# Designing a minibinder for a Streptomyces helix-turn-helix protein

The target was a helix-turn-helix domain containing protein from Streptomyces acidiscabies.

Target sequence: MTLDQVARQAGVGIGTLYRHFPSREALVEALYREEVEQLCASVDTLLAQLRPDLALRSWMDHFADYVEAKREMGDALRALIDTGVVTAATSRERLAGALRHLLAAGAADGTLRADLRAEDMVTAVVGMVSATAIAGGREQLGRLFDLMLDAARGRVGEHGT

Starting binder: DSPKEIEEFIKFLISLAEKIRKFIEKKERKSGKNSFAIKFAKKYVKIILEYAKKAAEELKKQQ

In silico complex, binder last:
Amino acid sequence: MTLDQVARQAGVGIGTLYRHFPSREALVEALYREEVEQLCASVDTLLAQLRPDLALRSWMDHFADYVEAKREMGDALRALIDTGVVTAATSRERLAGALRHLLAAGAADGTLRADLRAEDMVTAVVGMVSATAIAGGREQLGRLFDLMLDAARGRVGEHGT
Amino acid sequence: DSPKEIEEFIKFLISLAEKIRKFIEKKERKSGKNSFAIKFAKKYVKIILEYAKKAAEELKKQQ
């Protein structure tokens, strides 16, 4: 059922509904909803394809790609969109939820430590991305993500054979 | 608000979508077509153009 059909069925003029629909706030909310969906779907997609520890590492790259794209689009389009809301639409709670799911999967199959807190992981990943945007760049970020993955896997077993 | 304000908003959205498309093209040359950044940006373009289309339909009805 289209918005036009809903308005006609409710006896509301189409113009009245559309007067508020193309608002800046409605657009920002739609972009935020899509952003959150893509980040959450990325976790699910990766877990369907990879062991949880490898999914975590790939998700870190996806998150870095997302932040870089958002920054480049935001910087390029700042004069066209006064959209502090688009930047604010990224929610640490939603990121923690996605990581909590991923970390739980890794704990269940033994590929990740069981004592990790999703909130700490969010803070660490966000912090590393922010810090390397100022200095160090994407190459350094990759090395930091590798260190984070090593820590998330826990202690390295005995060097064997 | 006024038909002129709606028209200016539509032009603004179309210009925004075009700039994001240029970002996508640049990224595709550097990183390939399936990066998460490109997927993310393509969804932004889709949503922005959908809003521009709906705003244009509203403007047409008000003339």

All structures and outcomes here were predicted computationally, and none was measured.

## 1. Ile20→Thr + Phe40→Asn + Lys43→His + Ile47→Leu

These binder swaps were predicted to weaken binding greatly, and no reliable pose emerged. Originally, Ile20 and Phe40 both touched the target's Met73, while Lys43 and Ile47 lay against its Glu34. Polar Thr and Asn may have suited the methionine poorly, but no swap could be blamed individually.

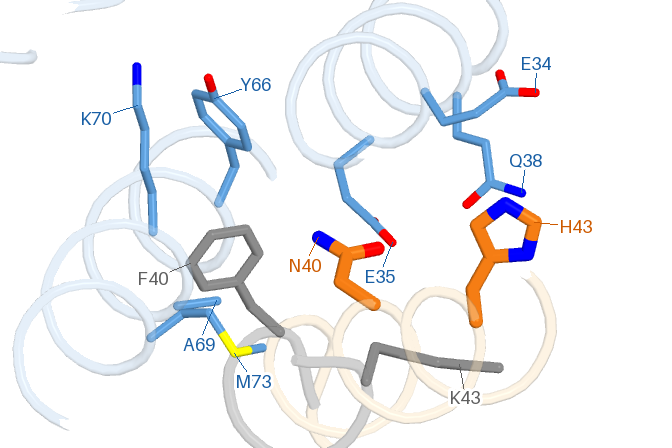
Phe40→Asn and Lys43→His near target Glu34, Gln38 and Tyr66, with old side chains gray, new ones orange and target residues blue. Each close-up shows one of several predicted models, with close polar atoms joined by dashes; the description keeps to bonds found in a majority of the models.

## 2. Phe12→Tyr + Leu13→Glu + Phe36→Trp + Phe40→Tyr

By the model, this candidate was far less likely to bind and had no convincing placement. Phe12 had touched target Leu80, Leu13 had grazed Leu27, and Phe36 and Phe40 had shared the surface around target Gln38 and Tyr66. Larger rings or the added charge might have disturbed this packing.

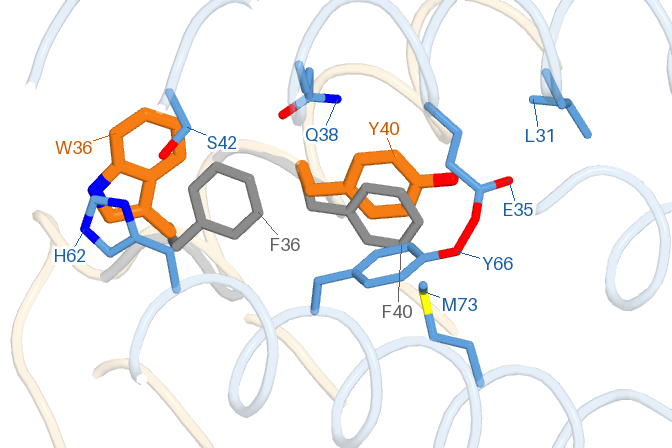
Phe40→Tyr and Phe36→Trp overlaid on the earlier pose near target Gln38, His62 and Tyr66.

## 3. Lys54→Met

The calculation disfavored this swap. Lys54, on the binder's second helix, had rested against target Tyr18. Methionine offered similar reach without the charge, but its pose was too uncertain to explain the loss.

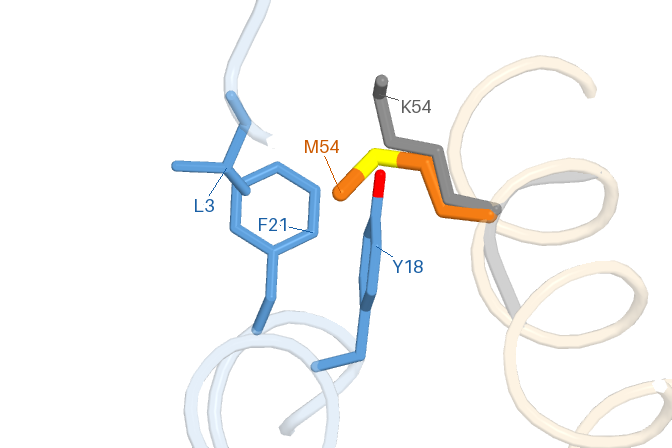
Lys54→Met overlaid on the earlier pose beside target Leu3, Tyr18 and Phe21.

## 4. Tyr51→Phe

Removing this hydroxyl was predicted to strengthen binding, and the candidate became the running best. The ring kept its contacts with target Pro22, Ala26, Leu27 and Ala30 but gave up a hydrogen bond to the Ala26 backbone. Elsewhere, binder Phe40 lost touch with target Lys70. On so nonpolar a patch, the hydrogen bond may not have repaid the cost of stripping water from the hydroxyl.

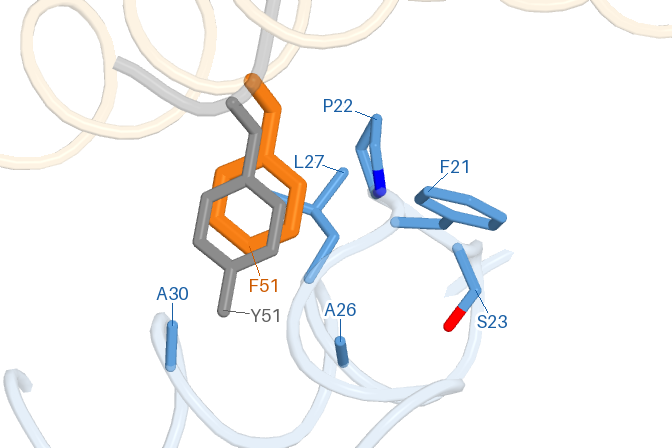
Tyr51→Phe among target Pro22, Ala26, Leu27 and Ala30.

## 5. Phe23→His + Phe51→Met + Ala55→Ile + Glu58→Ile

Together, these swaps were predicted to destabilize the complex severely, leaving no dependable pose. Phe23 had covered target Ala69, Glu72 and Met73, Phe51 and Ala55 had met target Pro22, and Glu58 had no lasting partner. Lost phenyl packing and crowding at position 55 were both plausible causes.

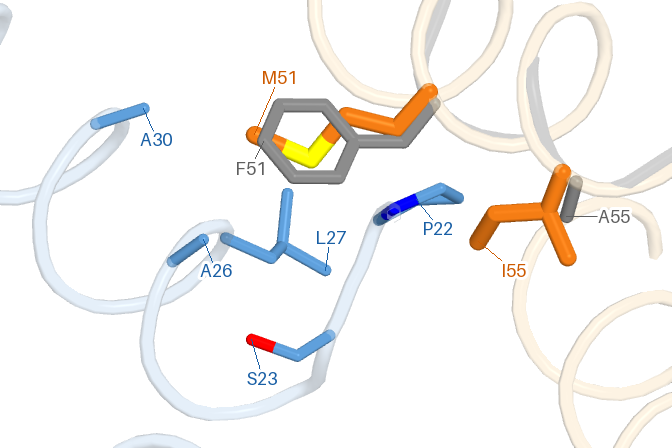
Phe51→Met and Ala55→Ile overlaid on the earlier pose near target Pro22, Ala26 and Leu27.

## 6. Lys54→Met

In the Phe51 background, this swap was strongly disfavored by the calculation. Lys54 had lain on target Pro22, whereas methionine met Ala10 in a shifted pose. Binder Phe9 left target Pro22, Ser23 and Arg24 for Tyr18, and binder Phe12 and Ser15 gained contacts with target Ile81 and Leu80, respectively. An extra hydrophobic side chain may have encouraged a poorer alignment.

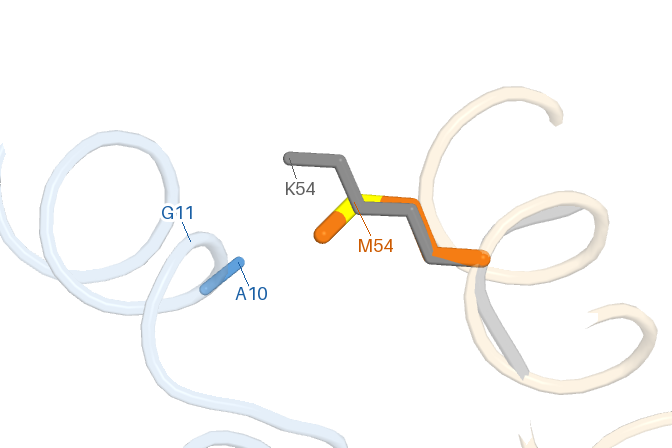
Lys54→Met near target Ala10 and Gly11, with the old binder overlaid on the new pose.

## 7. Ala37→Ser

Predicted binding was essentially unchanged, so the running best stood. Serine touched target Asp65 as alanine had, although binder Phe9 lost contact with target Pro22. The small polar group apparently found no useful new partner.

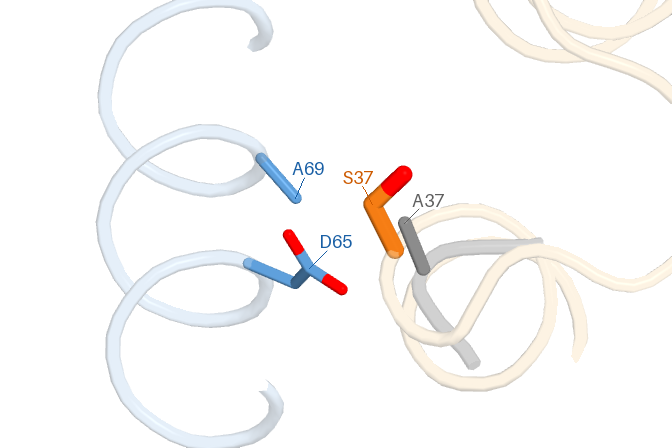
Ala37→Ser beside target Asp65 and Ala69.

## 8. Ala55→Val

The model made this candidate much less likely to bind and could not place it reliably. Ala55 had sat against target Pro22. Valine branches close to the backbone and may have been too wide there, a reading consistent with the earlier candidate containing Ile55.

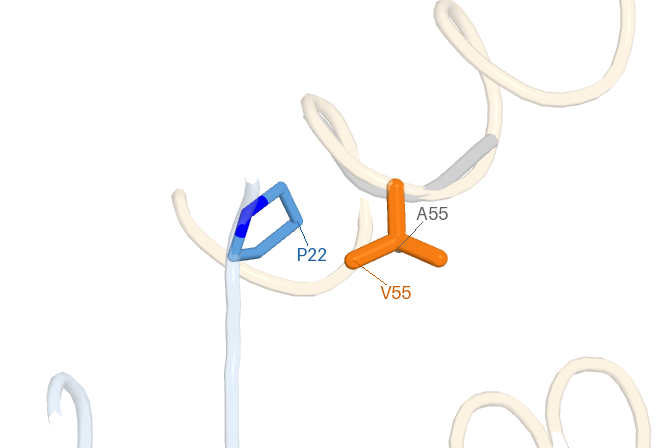
Ala55→Val overlaid on the earlier pose beside target Pro22.

## 9. Phe36→Ile

The calculation showed no clear preference, and phenylalanine stayed. Its ring had touched target Leu39, Ser42 and His62, while isoleucine met Asp65. Binder Leu16 gained target Leu80, and target Ala69 exchanged binder Phe23 for Ala37. These gains and losses may have balanced, suggesting that the ring was not essential.

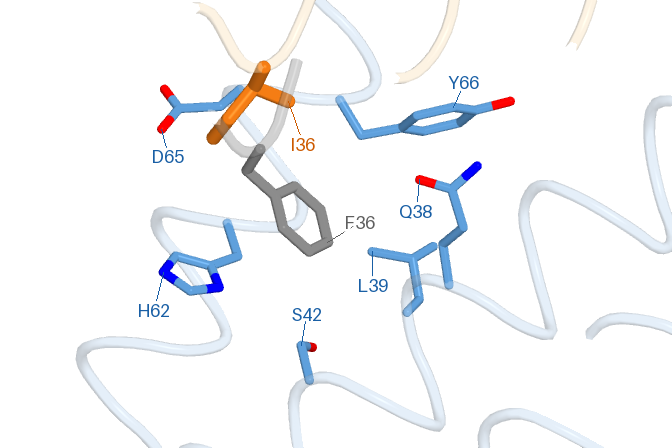
Phe36→Ile near target Leu39, Ser42, His62 and Asp65.

## 10. Phe9→Met

This swap was predicted to weaken binding. Phe9, on the first helix, had spanned target Pro22, Ser23 and Arg24. Methionine instead touched target Phe21, as binder Ala55 now did too. A flat, rigid ring probably covered this stretch better than a flexible chain.

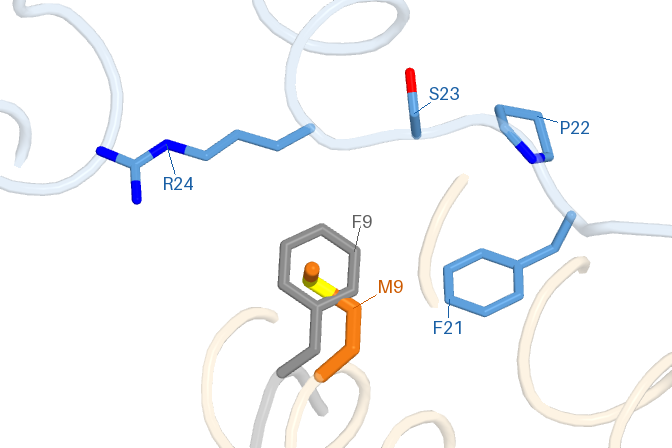
Phe9→Met beside target Phe21, Pro22, Ser23 and Arg24.

## 11. Phe12→Glu

Glutamate was predicted to stabilize the complex and joined the running best. It exchanged packing on target Leu80 for a salt bridge with Arg24. With a positive charge within reach, this first-helix position apparently gained more from charge pairing than from hydrophobic contact.

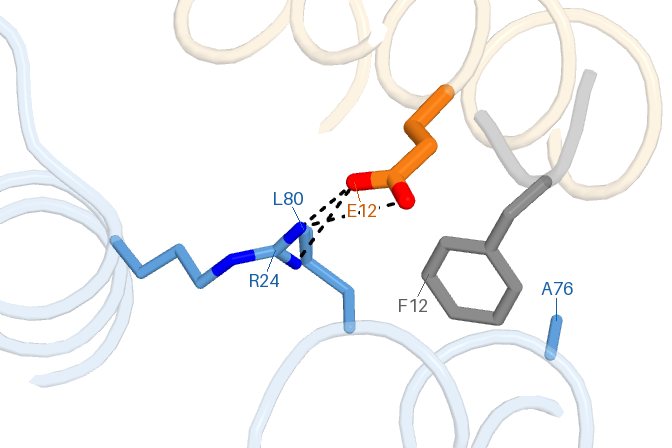
Phe12→Glu near target Arg24, Ala76 and Leu80.

## 12. Ala56→Leu

The calculation strongly disfavored leucine, and no trustworthy pose resulted. Ala56 had made no persistent contact with the target, so the contacts did not explain the loss.

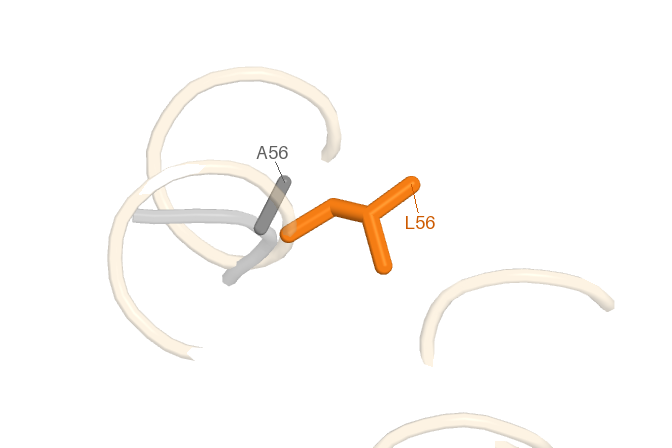
Ala56→Leu overlaid on the earlier pose, with no target residue close enough to draw.

## 13. Phe40→Leu

By the model, this candidate was more likely to bind, and it became the running best. Leucine retained contacts with target Glu35, Gln38 and Tyr66 but gave up Ala69 and Met73 as the pose shifted. The smaller, still nonpolar side chain may have let the second helix settle more comfortably.

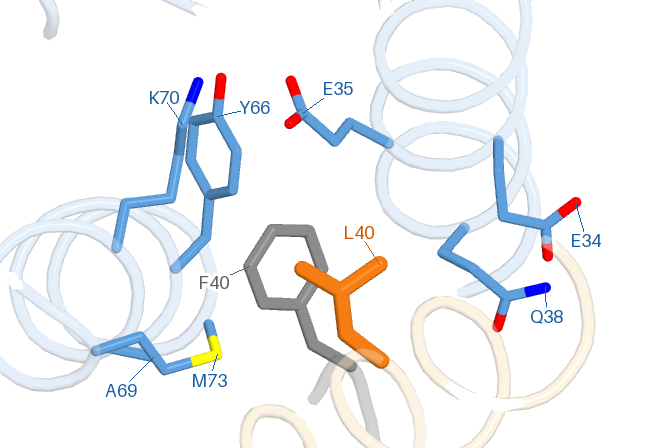
Phe40→Leu among target Glu35, Gln38, Tyr66 and Met73.

## 14. Lys53→Ala

This swap made little difference to predicted binding and was not kept. Lys53 had no steady partner, and alanine only brushed target Val6 and Ala10, as might be expected at the edge of an interface.

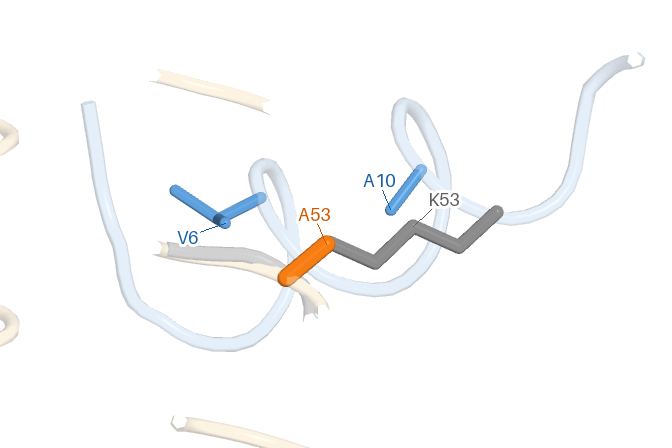
Lys53→Ala near target Val6 and Ala10, with the old binder overlaid on the new pose.

## 15. Phe23→Tyr + Ala37→Lys + Lys43→Gly + Ala55→Ser

The calculation favored this combination, and all four swaps entered the running best. Tyr23 kept the packing on target Glu72 and Met73, lost Ala69 and added a hydrogen bond to Glu72. Where Ala37 had only grazed target Asp65 and Ala69, lysine packed against both and formed salt bridges with Glu68 and Glu72, though it approached the like-charged Arg138.

Gly43 retained only faint contact with target Glu34 and Gln38, and position 55 went from packing on target Phe21 to brushing Pro22. The pose shifted, giving binder Lys39 and Leu40 backbone hydrogen bonds with target Gln38 and bringing binder Ile47 onto target Ala30. Better pairing with the acidic patch was a plausible benefit, but no swap's contribution was isolated.

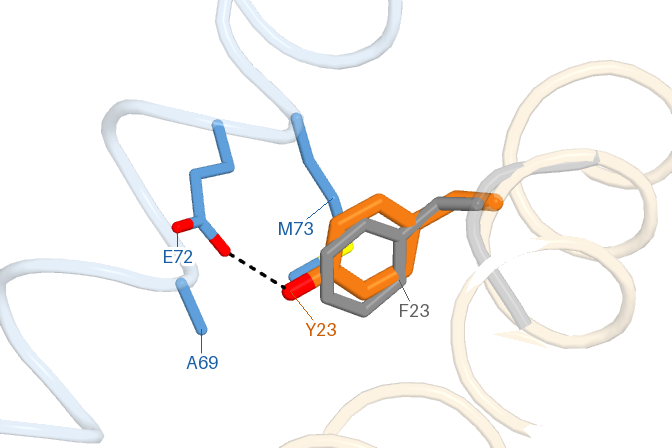
Phe23→Tyr beside target Ala69, Glu72 and Met73.

## 16. Tyr44→Leu

Leucine was predicted to weaken binding sharply. Tyr44 had packed against target Leu31, Glu35, Met73 and Leu77 and hydrogen-bonded to Glu35. Leucine reached only Leu31 and Met73, and the backbone hydrogen bond between binder Leu40 and target Gln38 disappeared. The site seemed to reward tyrosine's reach, its hydroxyl or both.

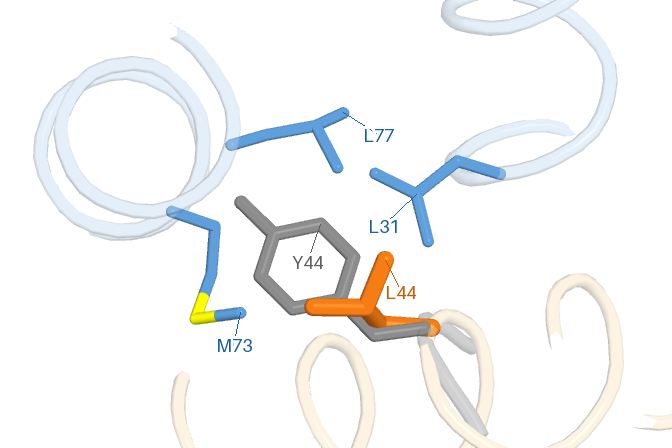
Tyr44→Leu near target Leu31, Met73 and Leu77, with the old binder overlaid on the new pose.

## 17. Lys53→Ala

In this background, the swap left the complex about as stable by the model, and the running best was retained. The pose shifted, but alanine merely grazed target Val6, while lysine had lacked a regular partner. The position again appeared peripheral.

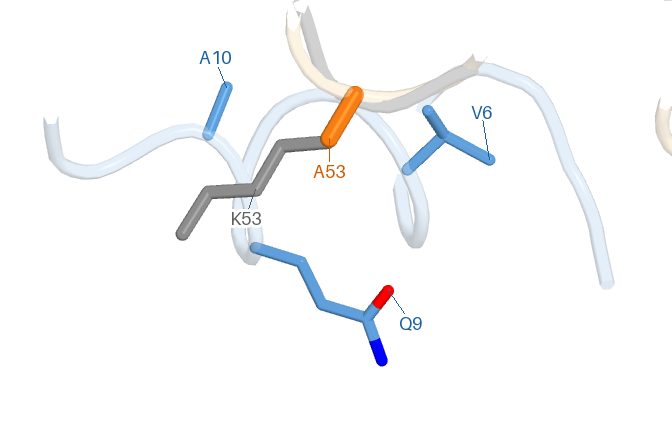
Lys53→Ala near target Val6, Gln9 and Ala10, with the old binder overlaid on the new pose.

## What the predictions favored

The best design overall was candidate 15, which carried Phe12→Glu + Phe23→Tyr + Ala37→Lys + Phe40→Leu + Lys43→Gly + Tyr51→Phe + Ala55→Ser. Its interface was modelled with confidence, and it was predicted to bind far better than the starting binder.

Final binder: DSPKEIEEFIKELISLAEKIRKYIEKKERKSGKNSFKIKLAKGYVKIILEFAKKSAEELKKQQ

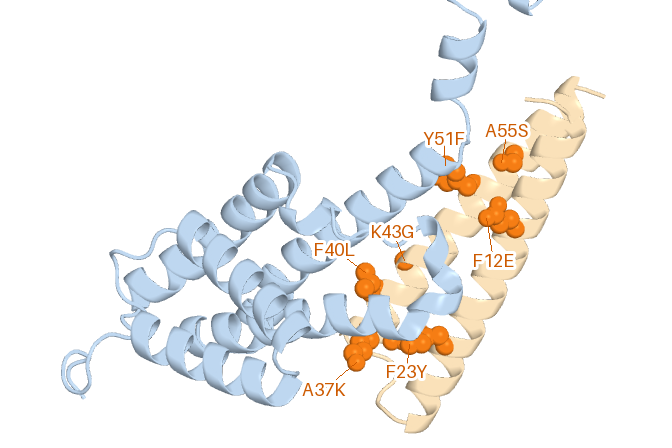
The whole final complex, with the target pale blue, the binder pale orange and side chains that differ from the start as orange spheres.

The predictions favored nonpolar packing matched to the available space. On the binder's second helix, Phe51 suited the target's Pro22, Ala26, Leu27 and Ala30 patch, and leucine was preferred to phenylalanine at position 40, beside target Tyr66. Tyr44 both covered target Leu31, Met73 and Leu77 and hydrogen-bonded to Glu35. Binder Leu16, Ile20, Phe36 and Ile47 extended the packing, while Phe9 supplied a ring against target Ser23 and Arg24.

Around this core, the model favored complementary polar groups, most clearly binder Glu12 opposite target Arg24. The target's Glu68 and Glu72 patch was met by binder Lys37, Lys27 and Tyr23, although their separate contributions were not tested.

The calculations argued against methionine at binder positions 9 and 54, leucine at 44 and 56, and valine at 55, where a small side chain seemed the safer choice.